The target is the sulfurtransferase TusA from Gammaproteobacteria.

Target sequence: MAVQPDDVLDACGLPCPLPLLKAKQGLARLKAGQLLEVIATDAGSWRDFETFAEQSIHELVAREERGERFHYWIRKGEEPVS

Starting antibody Fv, with heavy (HC) and light (LC) chains each numbered sequentially: VH: QVQLVQSGAEVKKPGSSVKVSCKASGGNLAFLVISWVRQAPGQGLEWMGWILFEFGITNYAQKFQGRVIITADESSNTAYMELNSLKSEDTAVYYCAKGSLVISRGGKIYNRGLFAIWGQGTMVTVSS VL: DIVLTQTPLSLPVSLGDQASISCRSSQSLVDKYGDNRLHWYLQKPGQSPKLLIYKASNRRSGVPDRFSGSGSGTDFTLKISRVEAEDLGVYFCSQDLGDSPLTFGAGTKLELK

Co-folded model of the target and the binder:
Amino acid sequence: MAVQPDDVLDACGLPCPLPLLKAKQGLARLKAGQLLEVIATDAGSWRDFETFAEQSIHELVAREERGERFHYWIRKGEEPVS
Amino acid sequence: QVQLVQSGAEVKKPGSSVKVSCKASGGNLAFLVISWVRQAPGQGLEWMGWILFEFGITNYAQKFQGRVIITADESSNTAYMELNSLKSEDTAVYYCAKGSLVISRGGKIYNRGLFAIWGQGTMVTVSS
Amino acid sequence: DIVLTQTPLSLPVSLGDQASISCRSSQSLVDKYGDNRLHWYLQKPGQSPKLLIYKASNRRSGVPDRFSGSGSGTDFTLKISRVEAEDLGVYFCSQDLGDSPLTFGAGTKLELK
């Protein structure tokens, strides 16, 4: 079944760290549990997004190498309630 | 946040089968990939296999090939692990855990085993 | 299959001690992107495993900085600079280098003397 992200961010042509910075802005606009798709062309983004997700409340649910493009699907995490 | 909730504990006789469920909930559950990992009492962790809900794509550990059947119901976001021909050595806690999907060039699909989200575990006891 | 050998299997400590746990892999865990695909979990009694360290040295969000991972290739170490009561339990290394199978070390039980 085709994936339905809640938003798509086109970061093609941007050098690292710009795809990640734009993804952080995109996630800030989403509600907890929503899914952001990020499309990038800089190969450094592959490791950057895995590291970012594991250091954050967000989840990198999938990554795809599609031709010269990289696709990342990130689920926005929920802020902890103390 | 995504949560995984498993079915309750089971007691089984040798030679029978068990089917454990794992229901995912929370947020957008795109690309759902569930692994099954077991832990015998006082022992380490043993990966059994995974399923990608989309298209029901599975991968089984060689040790369990032929005895384990992993299935999914995409409409309920529930994975199932069925283990057949049970032996006393199959007594263990069975966990489901959520991985992440990687699609590499050439269309190769695999599950990353960074398990940040685990079910609560299901104790299966095999005894006469 | 990739074999992960943990030492020691049991590590008795006093609170406040430094603890060091080793994981040795039967083959290099460096993937094609240069990442060491070696991860550390803590399993407390009666709980599911919890991811602490990923890709050898990266702390997961919310993990205290007293935990540190190091190593590359085949030799990896987890250190706890000052053990606290909440750190007690069984530590597992794991690898997800290839397509399959995923494998785990046998575990190291961190327990009070």

All structures and effects described here come from comparing computational predictions, and none is measured.

The first candidate carries HC p.Glu54Asn in CDR-H2, where the glutamate rests against target Met1. Its predicted affinity is similar to that of the starting design, which is retained. The shorter, neutral asparagine only grazes Met1, suggesting that this contact with the target's N-terminus contributes little.

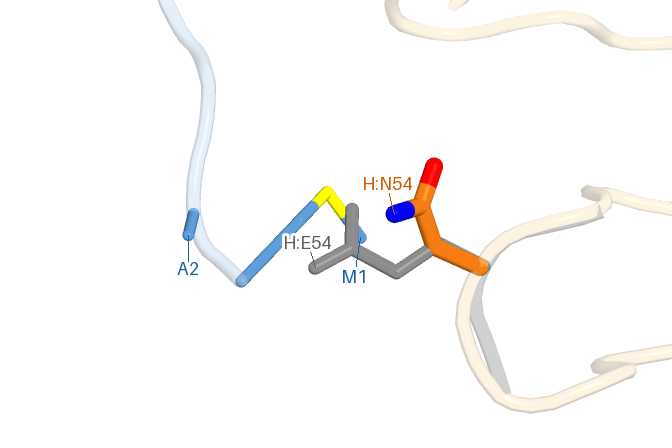
HC p.Glu54Asn near target Met1 and Ala2, with the old side chain in gray, the new one in orange and target residues in blue. Throughout, dashed lines are the polar contacts of just the one model drawn; only those that persist from model to model count as bonds in the text.

HC p.Leu101Tyr alters a CDR-H3 leucine that packs against target Ala62 and pairs, through backbone hydrogen bonds, with Val61 and Arg63 of the same target strand. The candidate is predicted to perform worse than the starting design and is discarded. It cannot be placed reliably on the target; the aromatic ring may be too bulky to let the backbones meet.

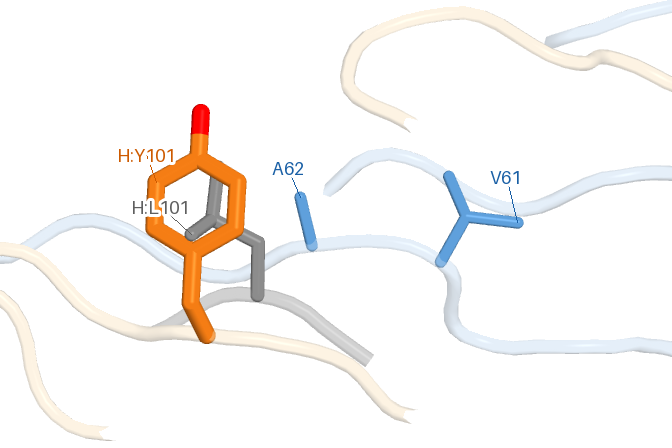
HC p.Leu101Tyr laid onto the earlier design's pose, beside target Val61 and Ala62.

HC p.Leu101Pro replaces the same strand-pairing leucine. This mutation hurts modelled binding and is dropped. The bound arrangement is uncertain, but proline lacks an amide hydrogen and restricts the backbone, either of which could disrupt pairing with the target strand.

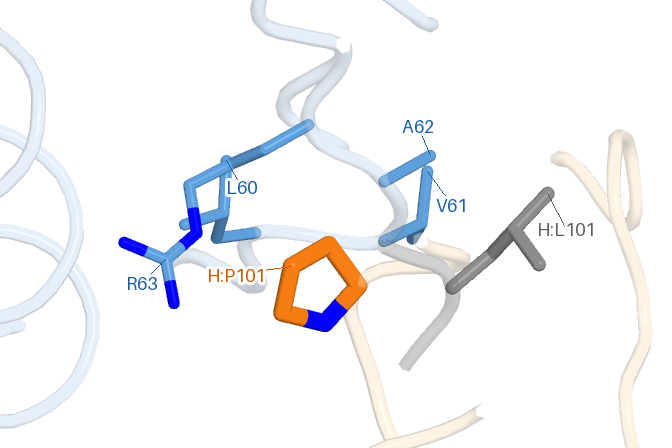
HC p.Leu101Pro laid onto the earlier design's pose, beside target Leu60 through Arg63.

HC p.Leu101Ile exchanges that leucine for its β-branched isomer. The mutation is predicted to preserve affinity and is not adopted. Isoleucine keeps the backbone bonds to target Val61 and Arg63 and the packing against Ala62, although HC Arg105 loses a backbone hydrogen bond to target Glu65. Together, the substitutions suggest that position 101 needs a medium-sized aliphatic residue with a free backbone amide.

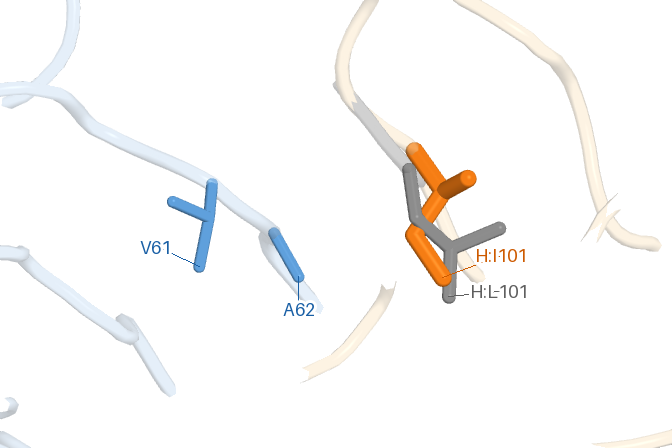
HC p.Leu101Ile with target Val61 and Ala62.

HC p.Phe55Tyr adds a hydroxyl to a CDR-H2 ring that has no stable contact with the target. In terms of predicted binding, it is neither a gain nor a loss, and the starting design stands. The tyrosine merely brushes target Met1, so the hydroxyl apparently finds no useful partner.

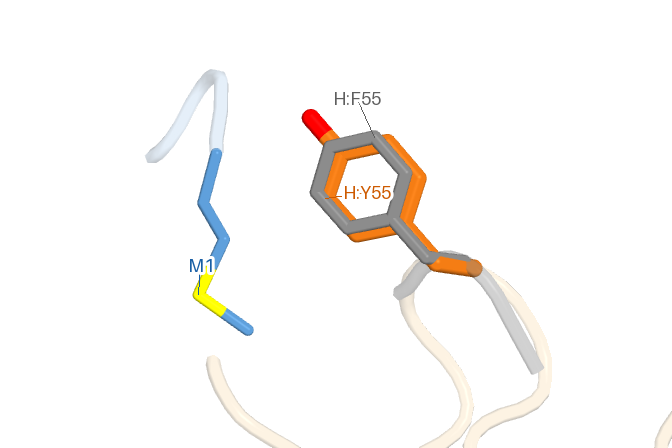
HC p.Phe55Tyr with target Met1.

LC p.Lys55Ser shortens a CDR-L2 lysine that lies against target Glu50 and forms a salt bridge with it. The computed verdict is an equivalent binder, and the lysine stays. Serine scarcely reaches Glu50. Elsewhere, HC Phe31 and HC Ile103 gain packing against target Met1, while LC Tyr33 loses its packing against target Arg47. The salt bridge may be dispensable because LC Arg37 also pairs with Glu50.

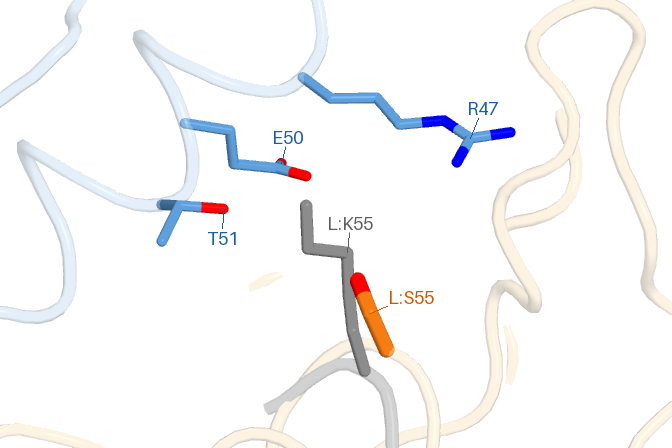
LC p.Lys55Ser with target Arg47, Glu50 and Thr51.

HC p.Ile103Tyr changes a CDR-H3 residue that bonds backbone to backbone with target Arg63 and Glu65 and packs against Glu64. Predicted affinity is far lower than for the starting design, and the mutation is rejected. No dependable pose emerges. As at HC position 101, a large ring plausibly crowds a segment that must lie close along the target strand.

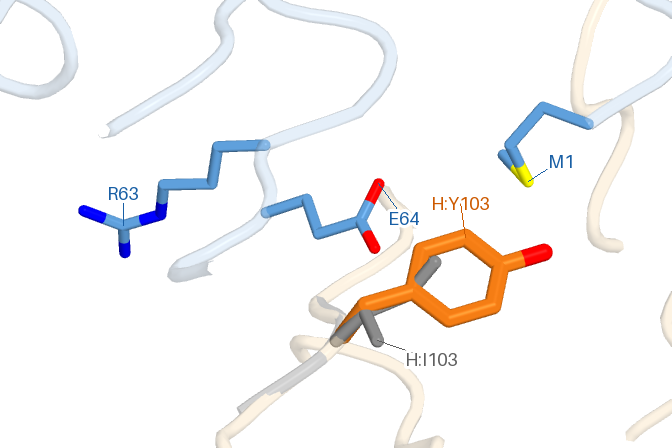
HC p.Ile103Tyr with target Met1, Arg63 and Glu64.

LC p.Tyr33Asn replaces a CDR-L1 tyrosine that packs against target Trp46 and Arg47, makes a backbone hydrogen bond with Arg47 and hydrogen-bonds to Glu65. The candidate performs worse in the prediction, so the tyrosine is kept. Its placement on the target is unresolved. Asparagine is polar, but probably too short to cover the target helix while reaching Glu65 on the strand.

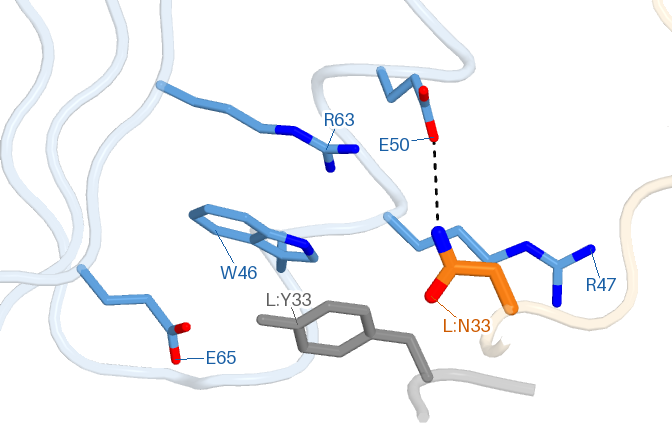
LC p.Tyr33Asn with target Trp46, Arg47, Glu50, Arg63 and Glu65.

LC p.Arg60Glu reverses the charge of a CDR-L2 residue in marginal contact with target Glu54. The mutation severely hurts predicted binding and is discarded. No reliable complex is obtained, and so faint an original contact does not explain the size of the effect. One possibility is repulsion between the new carboxylate and the acidic target surface around Glu54.

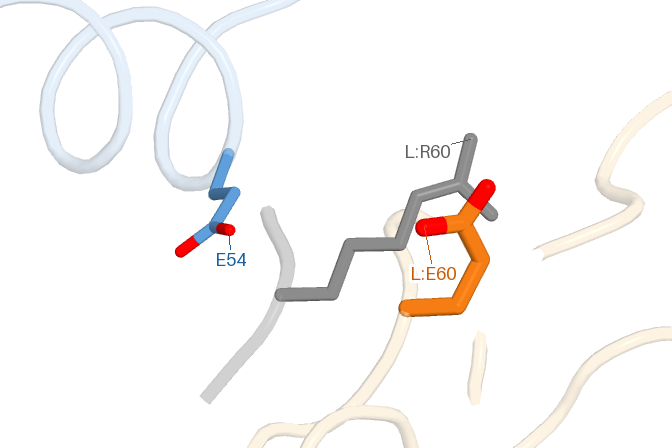
LC p.Arg60Glu with target Glu54.

HC p.Ser100Asp acts on a CDR-H3 serine that sits against target Val61. It is predicted to lower affinity and is not carried forward. The aspartate's contacts cannot be assigned with confidence, but a charge beside a hydrophobic valine would probably be costly to desolvate, and target Glu59 may repel it.

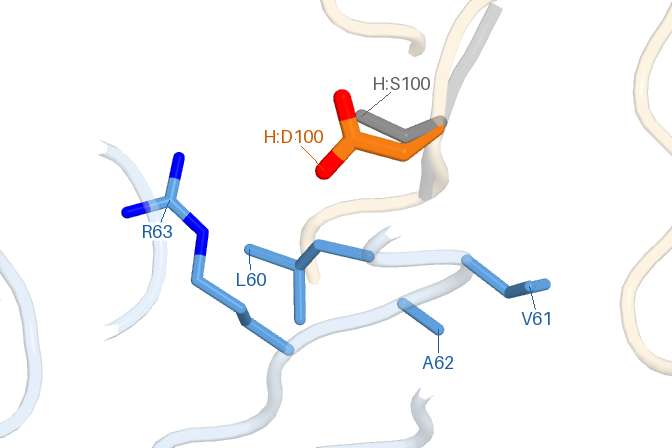
HC p.Ser100Asp with target Leu60 through Arg63.

HC p.Glu54Gln neutralizes the glutamate next to target Met1 while keeping its length. Expected binding neither improves nor declines, leaving the starting design in place. Glutamine makes only glancing contact with target Ala2 and Val3. Since both amides are tolerated here, the negative charge appears unimportant.

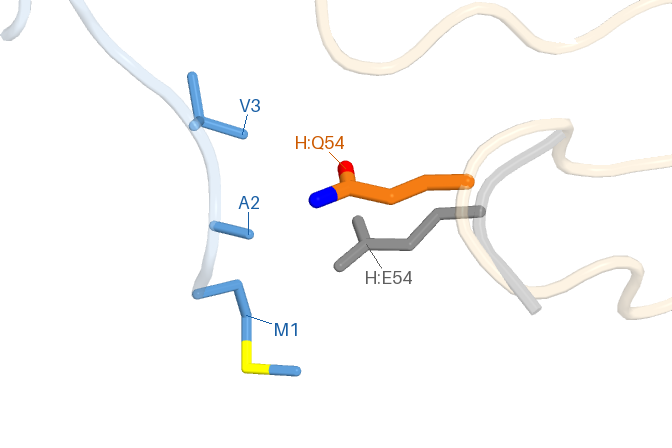
HC p.Glu54Gln with target Met1, Ala2 and Val3.

HC p.Ala116Lys puts a long, basic side chain at a CDR-H3 position with no persistent target contact. The computed verdict is an improved binder, which becomes the best design so far. Lysine packs against target Glu54 and forms a salt bridge with it, probably because it spans a gap that alanine cannot. HC Gln1 also gains a backbone hydrogen bond to target Glu78, and HC Phe31 and HC Phe55 settle against target Met1.

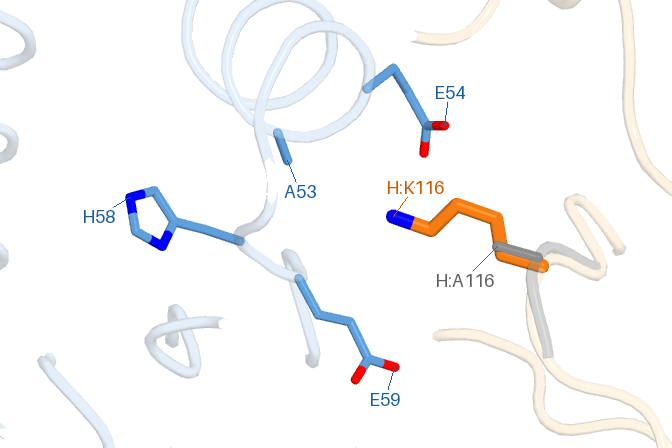
HC p.Ala116Lys with target Ala53, Glu54, His58 and Glu59.

On this new background, HC p.Arg112Tyr replaces a CDR-H3 arginine lying close to the like-charged target Arg63. Predicted affinity is similar to that of the best design so far, which is unchanged. Tyrosine lightly touches target Glu50 and Arg63, and the bond from HC Gln1 to target Glu78 is lost. Any relief of repulsion may be offset by the cost of accommodating a rigid ring.

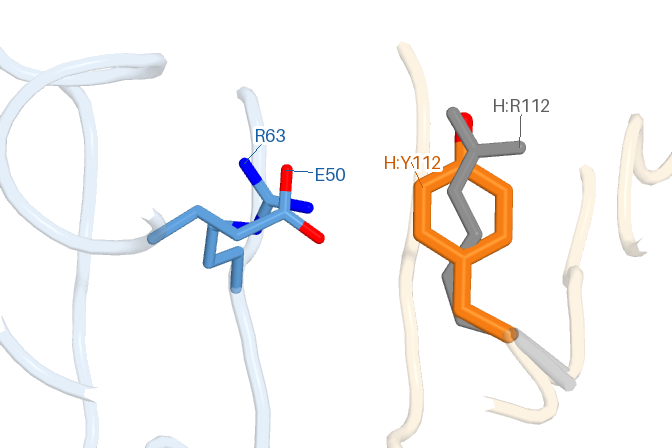
HC p.Arg112Tyr with target Glu50 and Arg63.

LC p.Arg60Lys substitutes another basic residue for the arginine that skims target Glu54. The modelled candidate performs on par with the best design so far and is not adopted. Lysine's contact with Glu54 is just as faint. Set beside the glutamate result, this suggests that charge matters more here than the exact shape of the side chain.

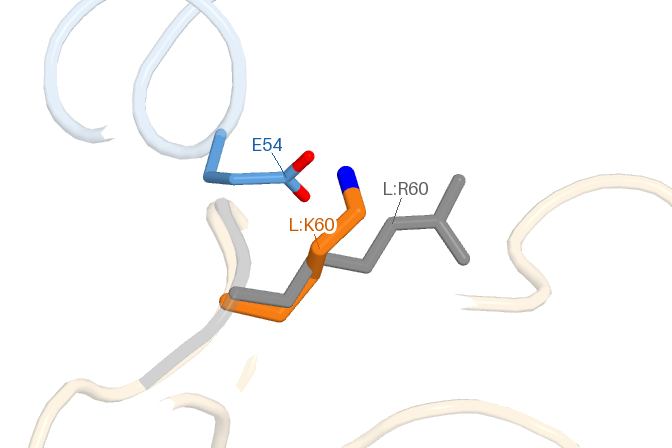
LC p.Arg60Lys with target Glu54.

HC p.Val102Ile slightly enlarges a CDR-H3 side chain that leans on target Trp46. The mutation neither helps nor hurts predicted binding, so valine remains. Isoleucine keeps the Trp46 contact and also packs against target Arg63. There seems to be room for the extra carbon, but little reward for filling it.

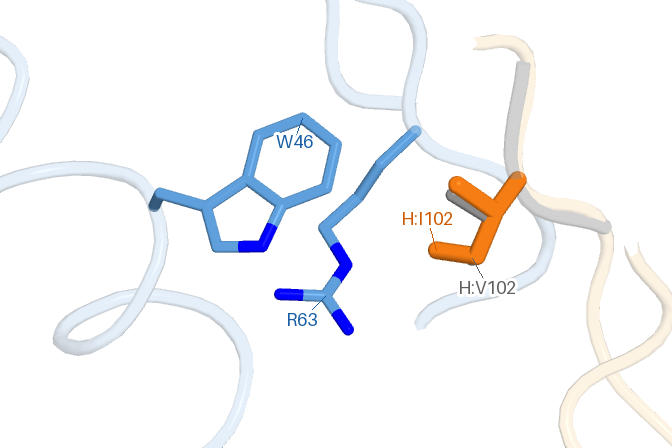
HC p.Val102Ile with target Trp46 and Arg63.

LC p.Tyr33Leu places an aliphatic residue where tyrosine packs against target Trp46 and Arg47 and hydrogen-bonds to Glu65. It is computed to be affinity-lowering and is dropped. Leucine hardly meets Trp46 or Arg47, and the hydrogen bond is gone. HC Val102 gains packing against target Arg63, but HC Lys116 loses its packing and salt bridge with target Glu54, and LC Lys32 its salt bridge with target Glu65. Neither asparagine nor leucine substitutes for tyrosine, which implies that the site favors a broad ring with a polar tip.

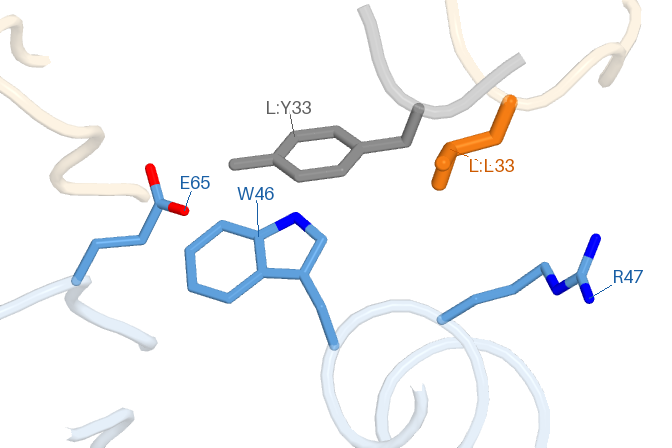
LC p.Tyr33Leu with target Trp46, Arg47 and Glu65.

HC p.Phe55Gln replaces the CDR-H2 phenylalanine, which in the best design so far rests on target Met1. In terms of predicted binding it is an improvement, and it is carried forward with HC p.Ala116Lys. Glutamine makes no lasting target contact, so the contacts do not explain the gain. A flexible polar residue may suit this peripheral site better than either aromatic ring, although tyrosine was tried on an earlier background.

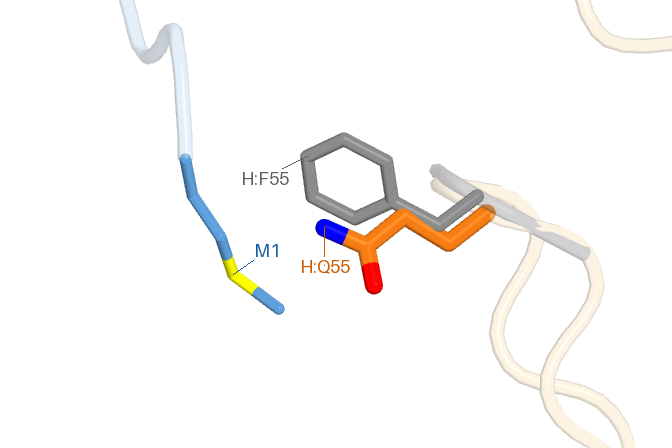
HC p.Phe55Gln with target Met1.

HC p.Arg112Ser puts a small, neutral residue in place of the arginine near target Arg63. The computed verdict is a greatly improved binder, and the mutation is kept. Serine itself only brushes target Glu50, but the like-charge pairing disappears, HC Leu114 gains packing against target Glu50, and LC Tyr33 against target Phe70. Tyrosine also removes the charge, yet brings no benefit, so the small size of serine probably matters too, letting neighboring residues approach the target.

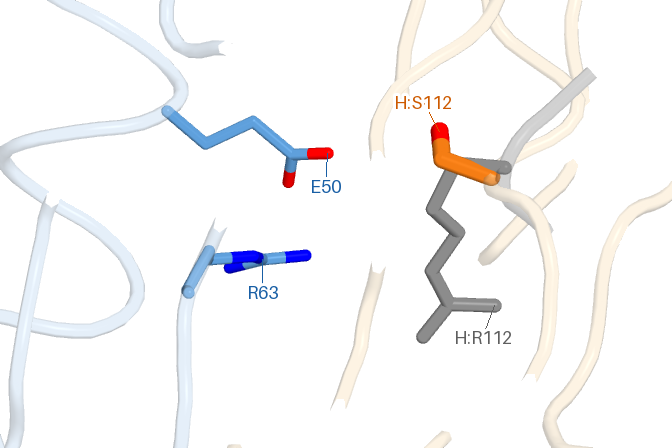
HC p.Arg112Ser with target Glu50 and Arg63.

The best design overall combines HC p.Phe55Gln, p.Arg112Ser and p.Ala116Lys with an unchanged LC. It is predicted to bind far better than the starting design, and its interface is modelled with confidence.

Final sequence: VH: QVQLVQSGAEVKKPGSSVKVSCKASGGNLAFLVISWVRQAPGQGLEWMGWILFEQGITNYAQKFQGRVIITADESSNTAYMELNSLKSEDTAVYYCAKGSLVISRGGKIYNSGLFKIWGQGTMVTVSS VL: DIVLTQTPLSLPVSLGDQASISCRSSQSLVDKYGDNRLHWYLQKPGQSPKLLIYKASNRRSGVPDRFSGSGSGTDFTLKISRVEAEDLGVYFCSQDLGDSPLTFGAGTKLELK

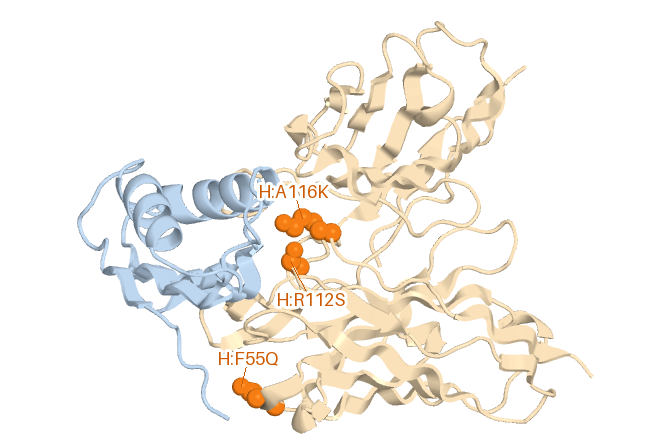
The whole final complex, with the target in pale blue, the binder in pale orange and the side chains that differ from the start as orange spheres.

The predictions favor a binder that lays CDR-H3 along the target strand from Val61 to Glu65. HC positions 101 and 103 supply the backbone pairing and suit aliphatic side chains: leucine or isoleucine at 101, and isoleucine at 103. Beside them, a small neutral serine at HC 100 meets target Val61, and valine or isoleucine at HC 102 meets target Trp46. Tyrosine is preferred at LC 33, where it links Trp46 and Arg47 on the target helix to Glu65 on the strand.

Around target Glu54, the predictions favor positive charge, with lysine at HC 116 and arginine or lysine at LC 60. Near target Arg63 they favor a small, uncharged residue at HC 112. Contacts with target Met1 appear dispensable: HC 54 accepts either amide, and HC 55 does best with glutamine. LC 55 can likewise give up its salt bridge to target Glu50. The changes to avoid are tyrosine at HC 101 or 103, proline at HC 101, acidic residues at HC 100 or LC 60, and smaller, nonaromatic replacements for LC Tyr33.